Q: The target is the PHA accumulation regulator DNA-binding N-terminal domain-containing protein from Methylobacterium, or possibly one domain of it: MPRKKPQPILQLRRYAGSRLYDPDSKTYISAEDLQRFRMEGHRISVRDVETGQDVTEACINYRIH

The starting binder is an antibody Fv: VH: EVQLVQSGAEVKKPGSSVKVSCKASGGTFSKHGYSWVRQAPGQGLEWMGVIIPILDETNYAQKFQGRVTITADESTSTAYMELSSLRSEDTAVYYCARHGEPGPPFSIEYWGQGTLVTVSS VL: NFMLTQPHSVSESPGKTVTISCTRSSGKIEYAGVQWYQQRPGSAPTTVIYEDKKRPSGVPDRFSGSIDSSSNSASLTISGLKTEDEADYYCQSLDDSNGYLVFGGGTKLTVL

Co-folded model of the target and the binder:
Amino acid sequence: MPRKKPQPILQLRRYAGSRLYDPDSKTYISAEDLQRFRMEGHRISVRDVETGQDVTEACINYRIH
Amino acid sequence: EVQLVQSGAEVKKPGSSVKVSCKASGGTFSKHGYSWVRQAPGQGLEWMGVIIPILDETNYAQKFQGRVTITADESTSTAYMELSSLRSEDTAVYYCARHGEPGPPFSIEYWGQGTLVTVSS
Amino acid sequence: NFMLTQPHSVSESPGKTVTISCTRSSGKIEYAGVQWYQQRPGSAPTTVIYEDKKRPSGVPDRFSGSIDSSSNSASLTISGLKTEDEADYYCQSLDDSNGYLVFGGGTKLTVL
């Protein structure tokens, strides 16, 4: 059986402190889209464009309780 | 092919309001930013604000805060700009502008044809 | 908040080269990038440069853009100047702190 390829990391940018953008699809990403991608098993990386910092944890730390 | 088609020219009295429409064809309407930019006669481009429907975000230039309302109707792929308490200095051509491709999400790729709004007694 | 400052007007002869500057008053110009728009009389603007130096499809390669970090400025350069290049030119950037689009004051290019 062929081995499955690992899913690529979804590399997003954050503009203006809140606007998530996918440079590959060239579209903004809503909070609902982000949650859907996480539930589908996508790995996510977010870089803030002003600071250059990795802000992934801040962006995905919304928790459903 | 993306096109932005705006509503026609309007003549308004001081103190009234105007609402300009901008119908987008082609592409995915809600996933982009739509700015409104005006240009008074003989003057430069002045950014008024933006709506980003998928983010549920509107953002207005401080000068227009309290007088401008920017909305979007996703079912018709139409953005709207309403400016209230009109004055003679609001006489301008009003452009809608879609952000994005091929540039970054704050670059403008598509401009509407412009809507002349004339405010006179 | 910052301003983008452009010369009010420039002029040059057909076939020559002109450069239009755009100076950012605070914050580094290279972080957000710079767009350039051309507006011919009576027409809506069109994009001629995005992300400092990239050209949209259909824009001739005689239009070029650059950044000078030491002077905190961008430049639009038009070589082989043609009479149809006579237009107003605007630079634009993003104020990342508030999400505003910032336009320069515009430069009228006259081709003599």

What does the site look like?

A: It is mostly strand, with Y15, S18 to Y21, K26 to Y28 and D48, plus the loop residues A16, G17, I29, S30, V49 and E50. Numbering runs sequentially along each chain; binder residues carry VH or VL, and the rest are the target's. All structures and binding effects here are model predictions, so experiments might show something different. The starting Fv has no reliably predicted placement on the target.

Q: What does VH I52W do in CDR-H2?

A: It is disfavored by the calculation, so the starting design remains the parent, meaning the best design so far. The swap replaces a branched aliphatic side chain with a bulky indole. Neither design is placed reliably enough for contacts to explain the result.

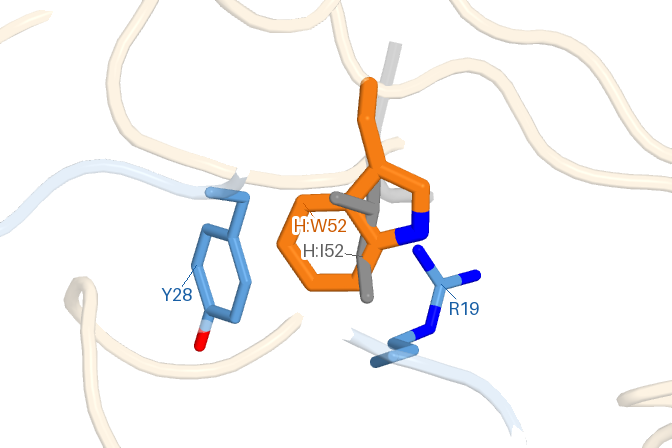
VH I52W with target R19 and Y28, showing the old side chain in gray, the new one in orange and target residues in blue. In every panel, a dashed line is a polar contact in that particular model; the description keeps to bonds found in a majority of the models.

Q: And VL G99D in CDR-L3?

A: Predicted affinity is about the same, and the swap is not kept. Aspartate adds negative charge and restricts a flexible backbone, but the binding geometry stays uncertain.

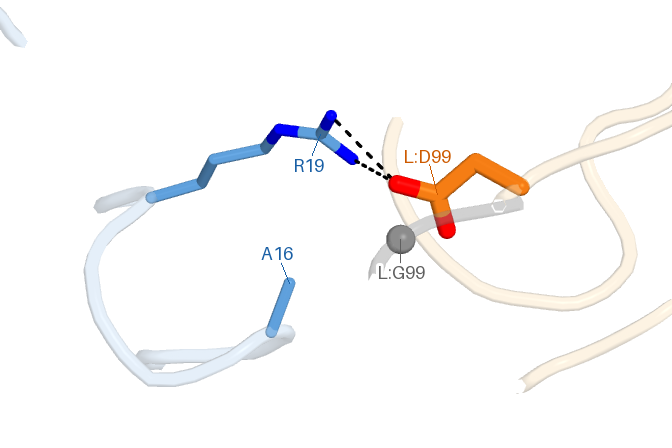
VL G99D with target A16 and R19.

Q: How does VH L55M fare in CDR-H2?

A: This candidate is expected to reduce affinity and is dropped. Methionine keeps the position hydrophobic while being longer and more flexible than leucine. Without a settled pose, the loss cannot be traced to a contact.

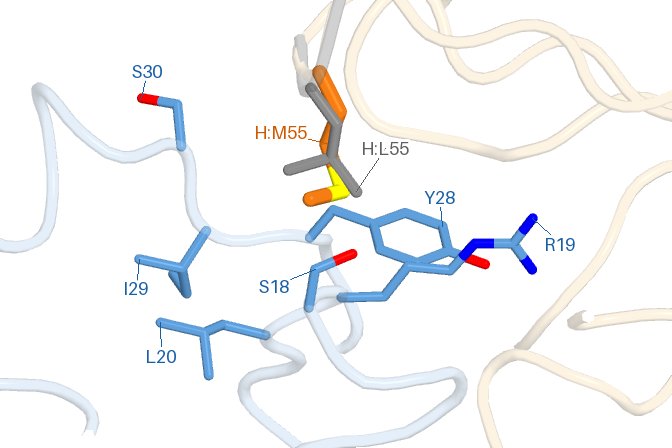
VH L55M with target S18, R19, L20 and Y28 to S30.

Q: What about combining VH I52M, VH P105V and VL D96H?

A: The calculation disfavors the combination, and the parent stays. It unbranches a CDR-H2 side chain, removes a proline from CDR-H3 and takes an acid out of CDR-L3. The placement remains doubtful, and this candidate alone cannot separate their effects.

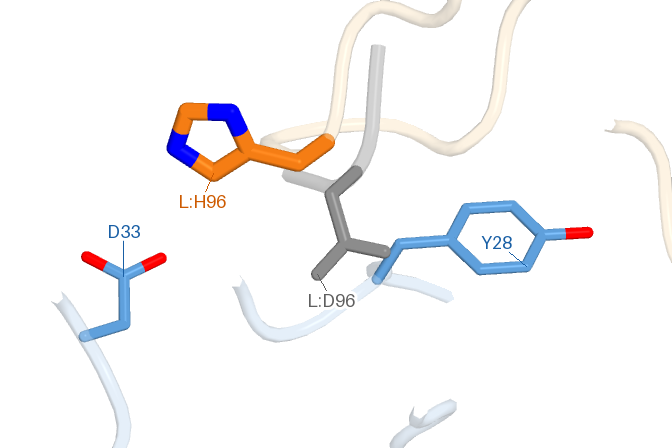
VL D96H with target Y28 and D33, the parent overlaid on the candidate's pose.

Q: And VH I52M by itself?

A: It is expected to reduce affinity, so isoleucine stays. This swap may therefore account for some of the combined loss. Hydrophobicity alone seems insufficient at VH 52, although there are no trustworthy contacts to say why.

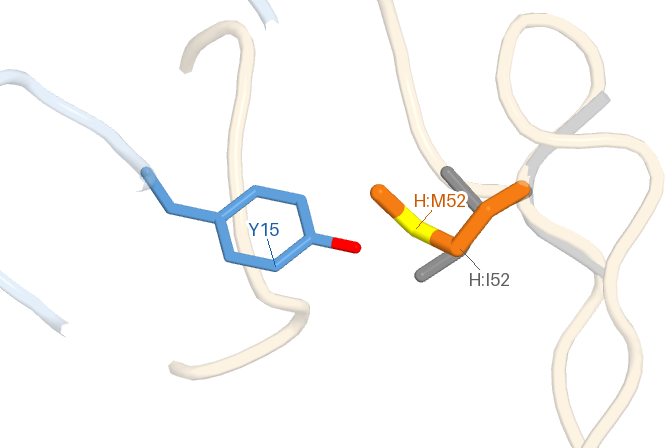
VH I52M with target Y15, the parent overlaid on the candidate's pose.

Q: What happens with VH H32D, VH L55V and VL G99D together?

A: This candidate is disfavored by the calculation and set aside. It adds acids to CDR-H1 and CDR-L3 and shortens a hydrophobic side chain in CDR-H2. VL G99D was neutral alone, which points toward the VH swaps or the combination, but the pose is too uncertain to say more.

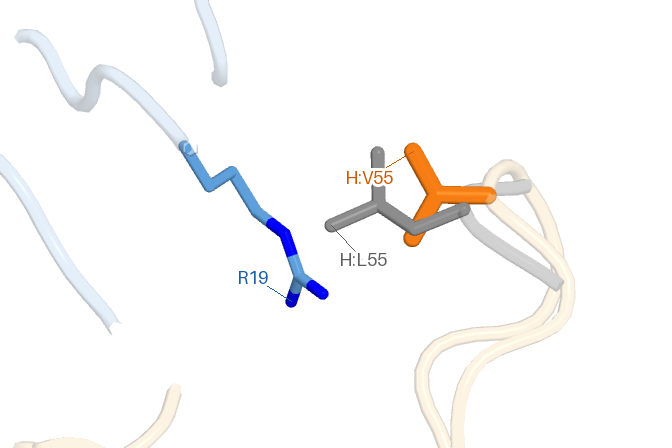
VH L55V with target R19, the parent overlaid on the candidate's pose.

Q: What does VH P105L do in CDR-H3?

A: It is expected to reduce affinity, and the starting design is still the parent. Both candidates that replace this proline lose ground, so its ring may help shape the loop. That is an inference, with no dependable complex behind it.

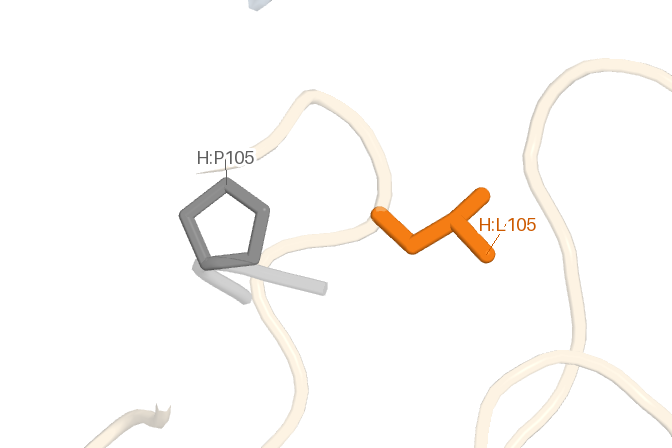
VH P105L, the parent overlaid on the candidate's pose, with no target residue near enough to draw.

Q: How about VH K31R, VH E57L and VH T58I together?

A: The calculation favors this candidate, which becomes the parent with all three swaps. The Fv now has a well-defined predicted pose. In CDR-H1, VH R31 rests against T27, hydrogen-bonds to the backbone of Y28 and forms a salt bridge with D33. In CDR-H2, VH L57 lies against R19, while VH I58 makes no consistent contact with the target.

Arginine's broad guanidinium group can serve an acid and a backbone carbonyl at once, and leucine can suit the aliphatic stem of the target's arginine. Either could contribute, but no swap can be credited individually.

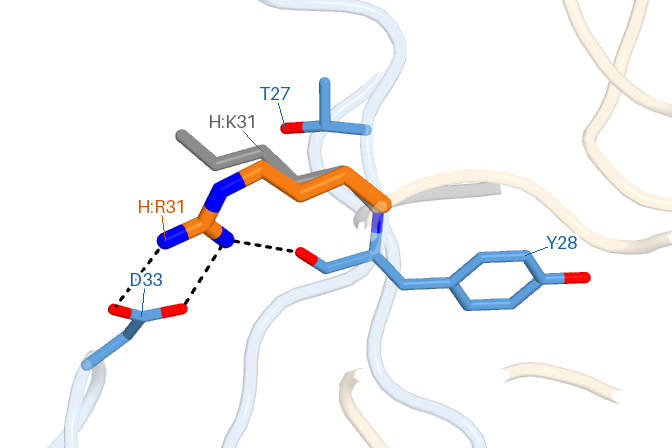
VH K31R with target T27, Y28 and D33.

Q: On that parent, what does VH I52T do?

A: It is expected to reduce affinity sharply and is not kept. VH I52 nestles against R19 and Y28, and with threonine the pose becomes unreliable. Threonine keeps the branching but is smaller and polar. Together with the tryptophan and methionine results, this suggests that isoleucine's shape and nonpolar surface both matter.

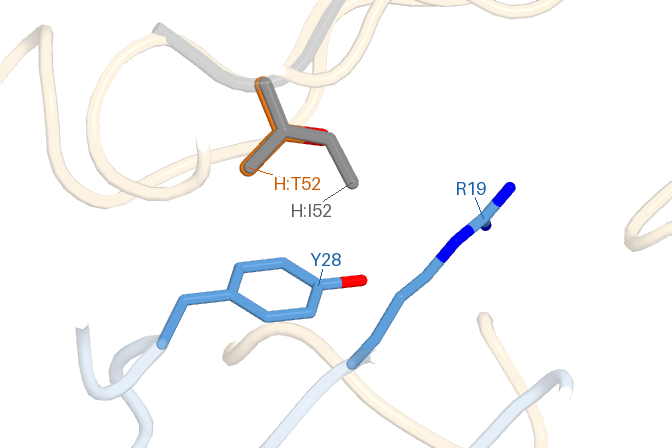
VH I52T with target R19 and Y28, the candidate overlaid on the parent's pose.

Q: And VH R31D?

A: The calculation strongly disfavors it, so arginine stays. In the parent, VH R31 engages T27, the Y28 backbone and D33; the candidate has no settled placement. A likely reason is that aspartate lacks the reach and puts negative charge near the acidic D33.

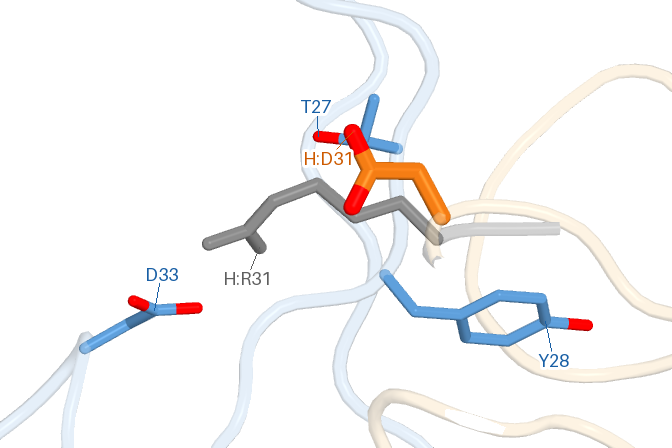
VH R31D with target T27, Y28 and D33, the candidate overlaid on the parent's pose.

Q: What about VH H99E in CDR-H3?

A: This swap is expected to enhance affinity and is carried forward. The histidine only grazes Y28, whereas glutamate hydrogen-bonds to it. Nearby, VH I54 gains contact with Y28, and the backbone of VH P105 loses its hydrogen bond to that tyrosine. A carboxylate is a good acceptor for a tyrosine hydroxyl, which may make the exchange worthwhile.

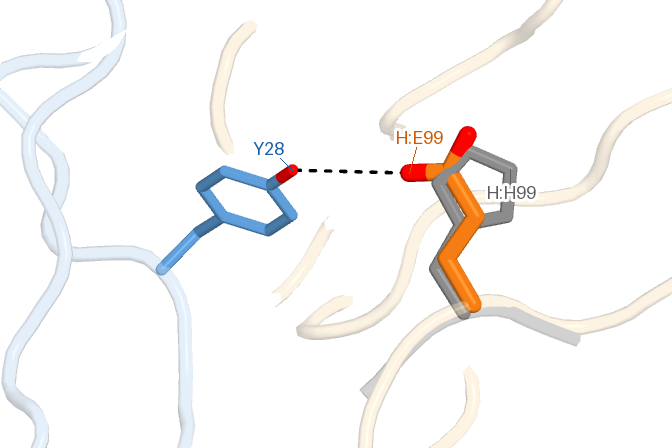
VH H99E with target Y28.

Q: How do VH R31I, VH G103A and VL D96E fare together?

A: They are strongly disfavored by the calculation, and the parent stays. There, VH R31 touches T27, bonds to the Y28 backbone and pairs with D33, though it sits near the positive R36. VH G103 in CDR-H3 just brushes Y21. VL D96 hydrogen-bonds to the A16 backbone and lies against E50, close to the negative charges of both E50 and D48.

The candidate loses its defined pose. Isoleucine cannot form the salt bridge, alanine restricts the loop and glutamate moves the acid outward. Losing arginine fits the VH R31D result, but any of these swaps could contribute.

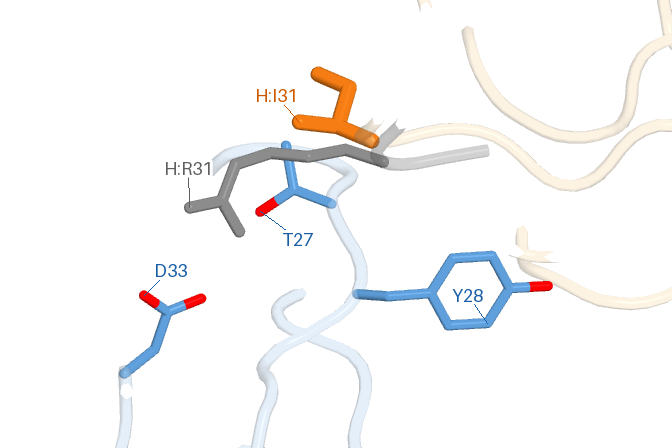
VH R31I with target T27, Y28 and D33.

Q: What does VH N59D do in CDR-H2?

A: It leaves expected affinity essentially unchanged and is not adopted. Asparagine makes only glancing contact with R19, while aspartate forms a salt bridge with it. The cost of stripping water from the charges may cancel their attraction, so a new salt bridge need not bring a gain.

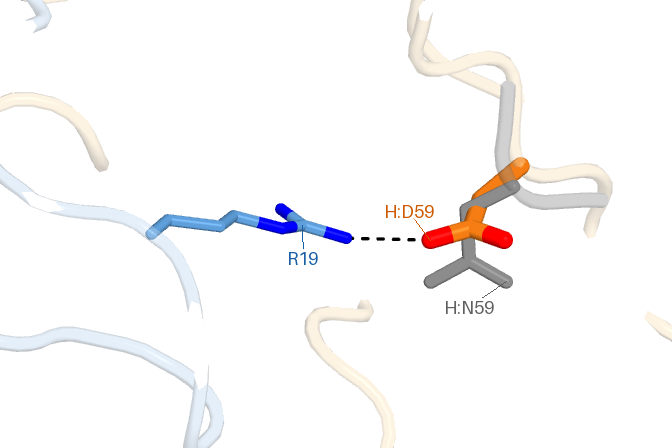
VH N59D with target R19.

Q: And VH F106I in CDR-H3?

A: It is expected to enhance affinity greatly, and this candidate becomes the parent. Phenylalanine contacts Y15, whereas isoleucine fits against both Y15 and R19. Salt bridges appear between VH E99 and R19 and between VH E101 and K26, and VH L57 meets S18. Meanwhile VH R31 gives up its T27 contact and its main-chain hydrogen bond with the Y28 backbone, but also escapes the like charge of R36.

The smaller, branched side chain may let CDR-H3 settle so that its acids reach the target's basic residues. The benefit seems to extend well beyond the swapped position.

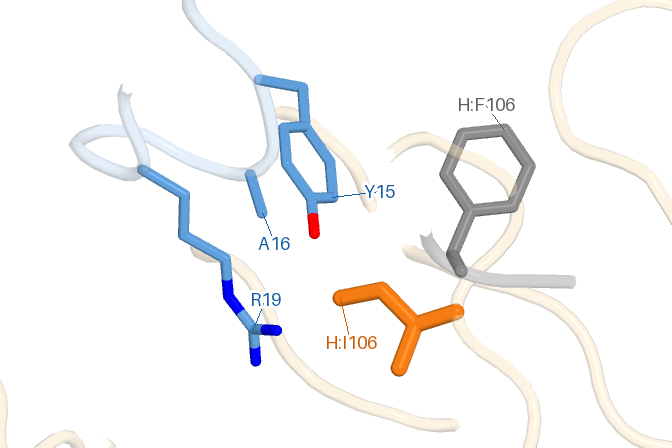
VH F106I with target Y15, A16 and R19.

Q: What happens with VL D96L?

A: The calculation rates it about level with the parent, so aspartate stays. VL D96 hydrogen-bonds to the backbones of A16 and G17 but sits near the acids D48 and E50. Leucine removes that charge conflict, still touches E50 and bonds to A16 through its own backbone.

Elsewhere, VH N59 gains a hydrogen bond to R19 and VL L94 meets Y15. Lost are the VH E99 salt bridge with R19, the VH L57 contact with S18 and the VH G103 backbone bond to Y15. The gains and losses plausibly cancel.

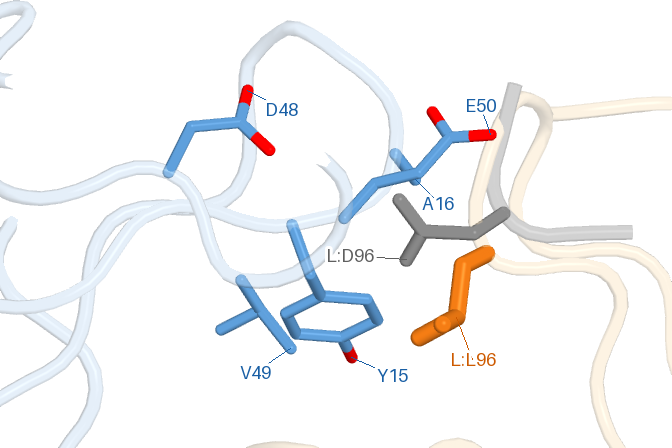
VL D96L with target Y15, A16, D48, V49 and E50.

Q: Which design comes out best overall?

A: The one carrying VH K31R, E57L, T58I, H99E and F106I, with VL unchanged. The calculation favors it far above the start and predicts its interface with confidence: VH: EVQLVQSGAEVKKPGSSVKVSCKASGGTFSRHGYSWVRQAPGQGLEWMGVIIPILDLINYAQKFQGRVTITADESTSTAYMELSSLRSEDTAVYYCAREGEPGPPISIEYWGQGTLVTVSS VL: NFMLTQPHSVSESPGKTVTISCTRSSGKIEYAGVQWYQQRPGSAPTTVIYEDKKRPSGVPDRFSGSIDSSSNSASLTISGLKTEDEADYYCQSLDDSNGYLVFGGGTKLTVL

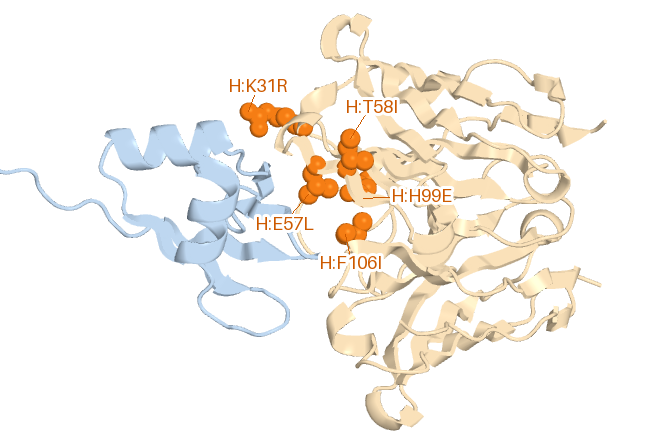
The whole final complex, with the target pale blue, the binder pale orange and side chains that differ from the start as orange spheres.

Q: So what does this target want from a binder?

A: The predictions favor compact nonpolar side chains against its tyrosines and R19. In CDR-H2, VH I52 and VH L55 cover R19 and Y28, with VH I54 on Y28 and VH L57 on S18. In CDR-H3, VH P102 lies against Y21 and K26 to Y28, VH P104 against Y15, Y21 and V49, and VH I106 against Y15 and R19.

They also favor acids at VH 99 and VH 101 to pair with R19 and K26. Hydrogen bonds run from the VH G103 backbone to Y15 and from VL D96 to A16 and G17, though leucine does about as well at VL 96. Arginine is the best-supported choice at VH 31, although it is not among the final design's main contacts.

The predictions argue against bulky, flexible or polar replacements for VH I52, an acid at VH 31, methionine at VH 55 and leucine at VH 105, with the least structural support where the pose is uncertain. They prefer isoleucine to phenylalanine at VH 106, and show no benefit from an extra acid facing R19 at VH 59.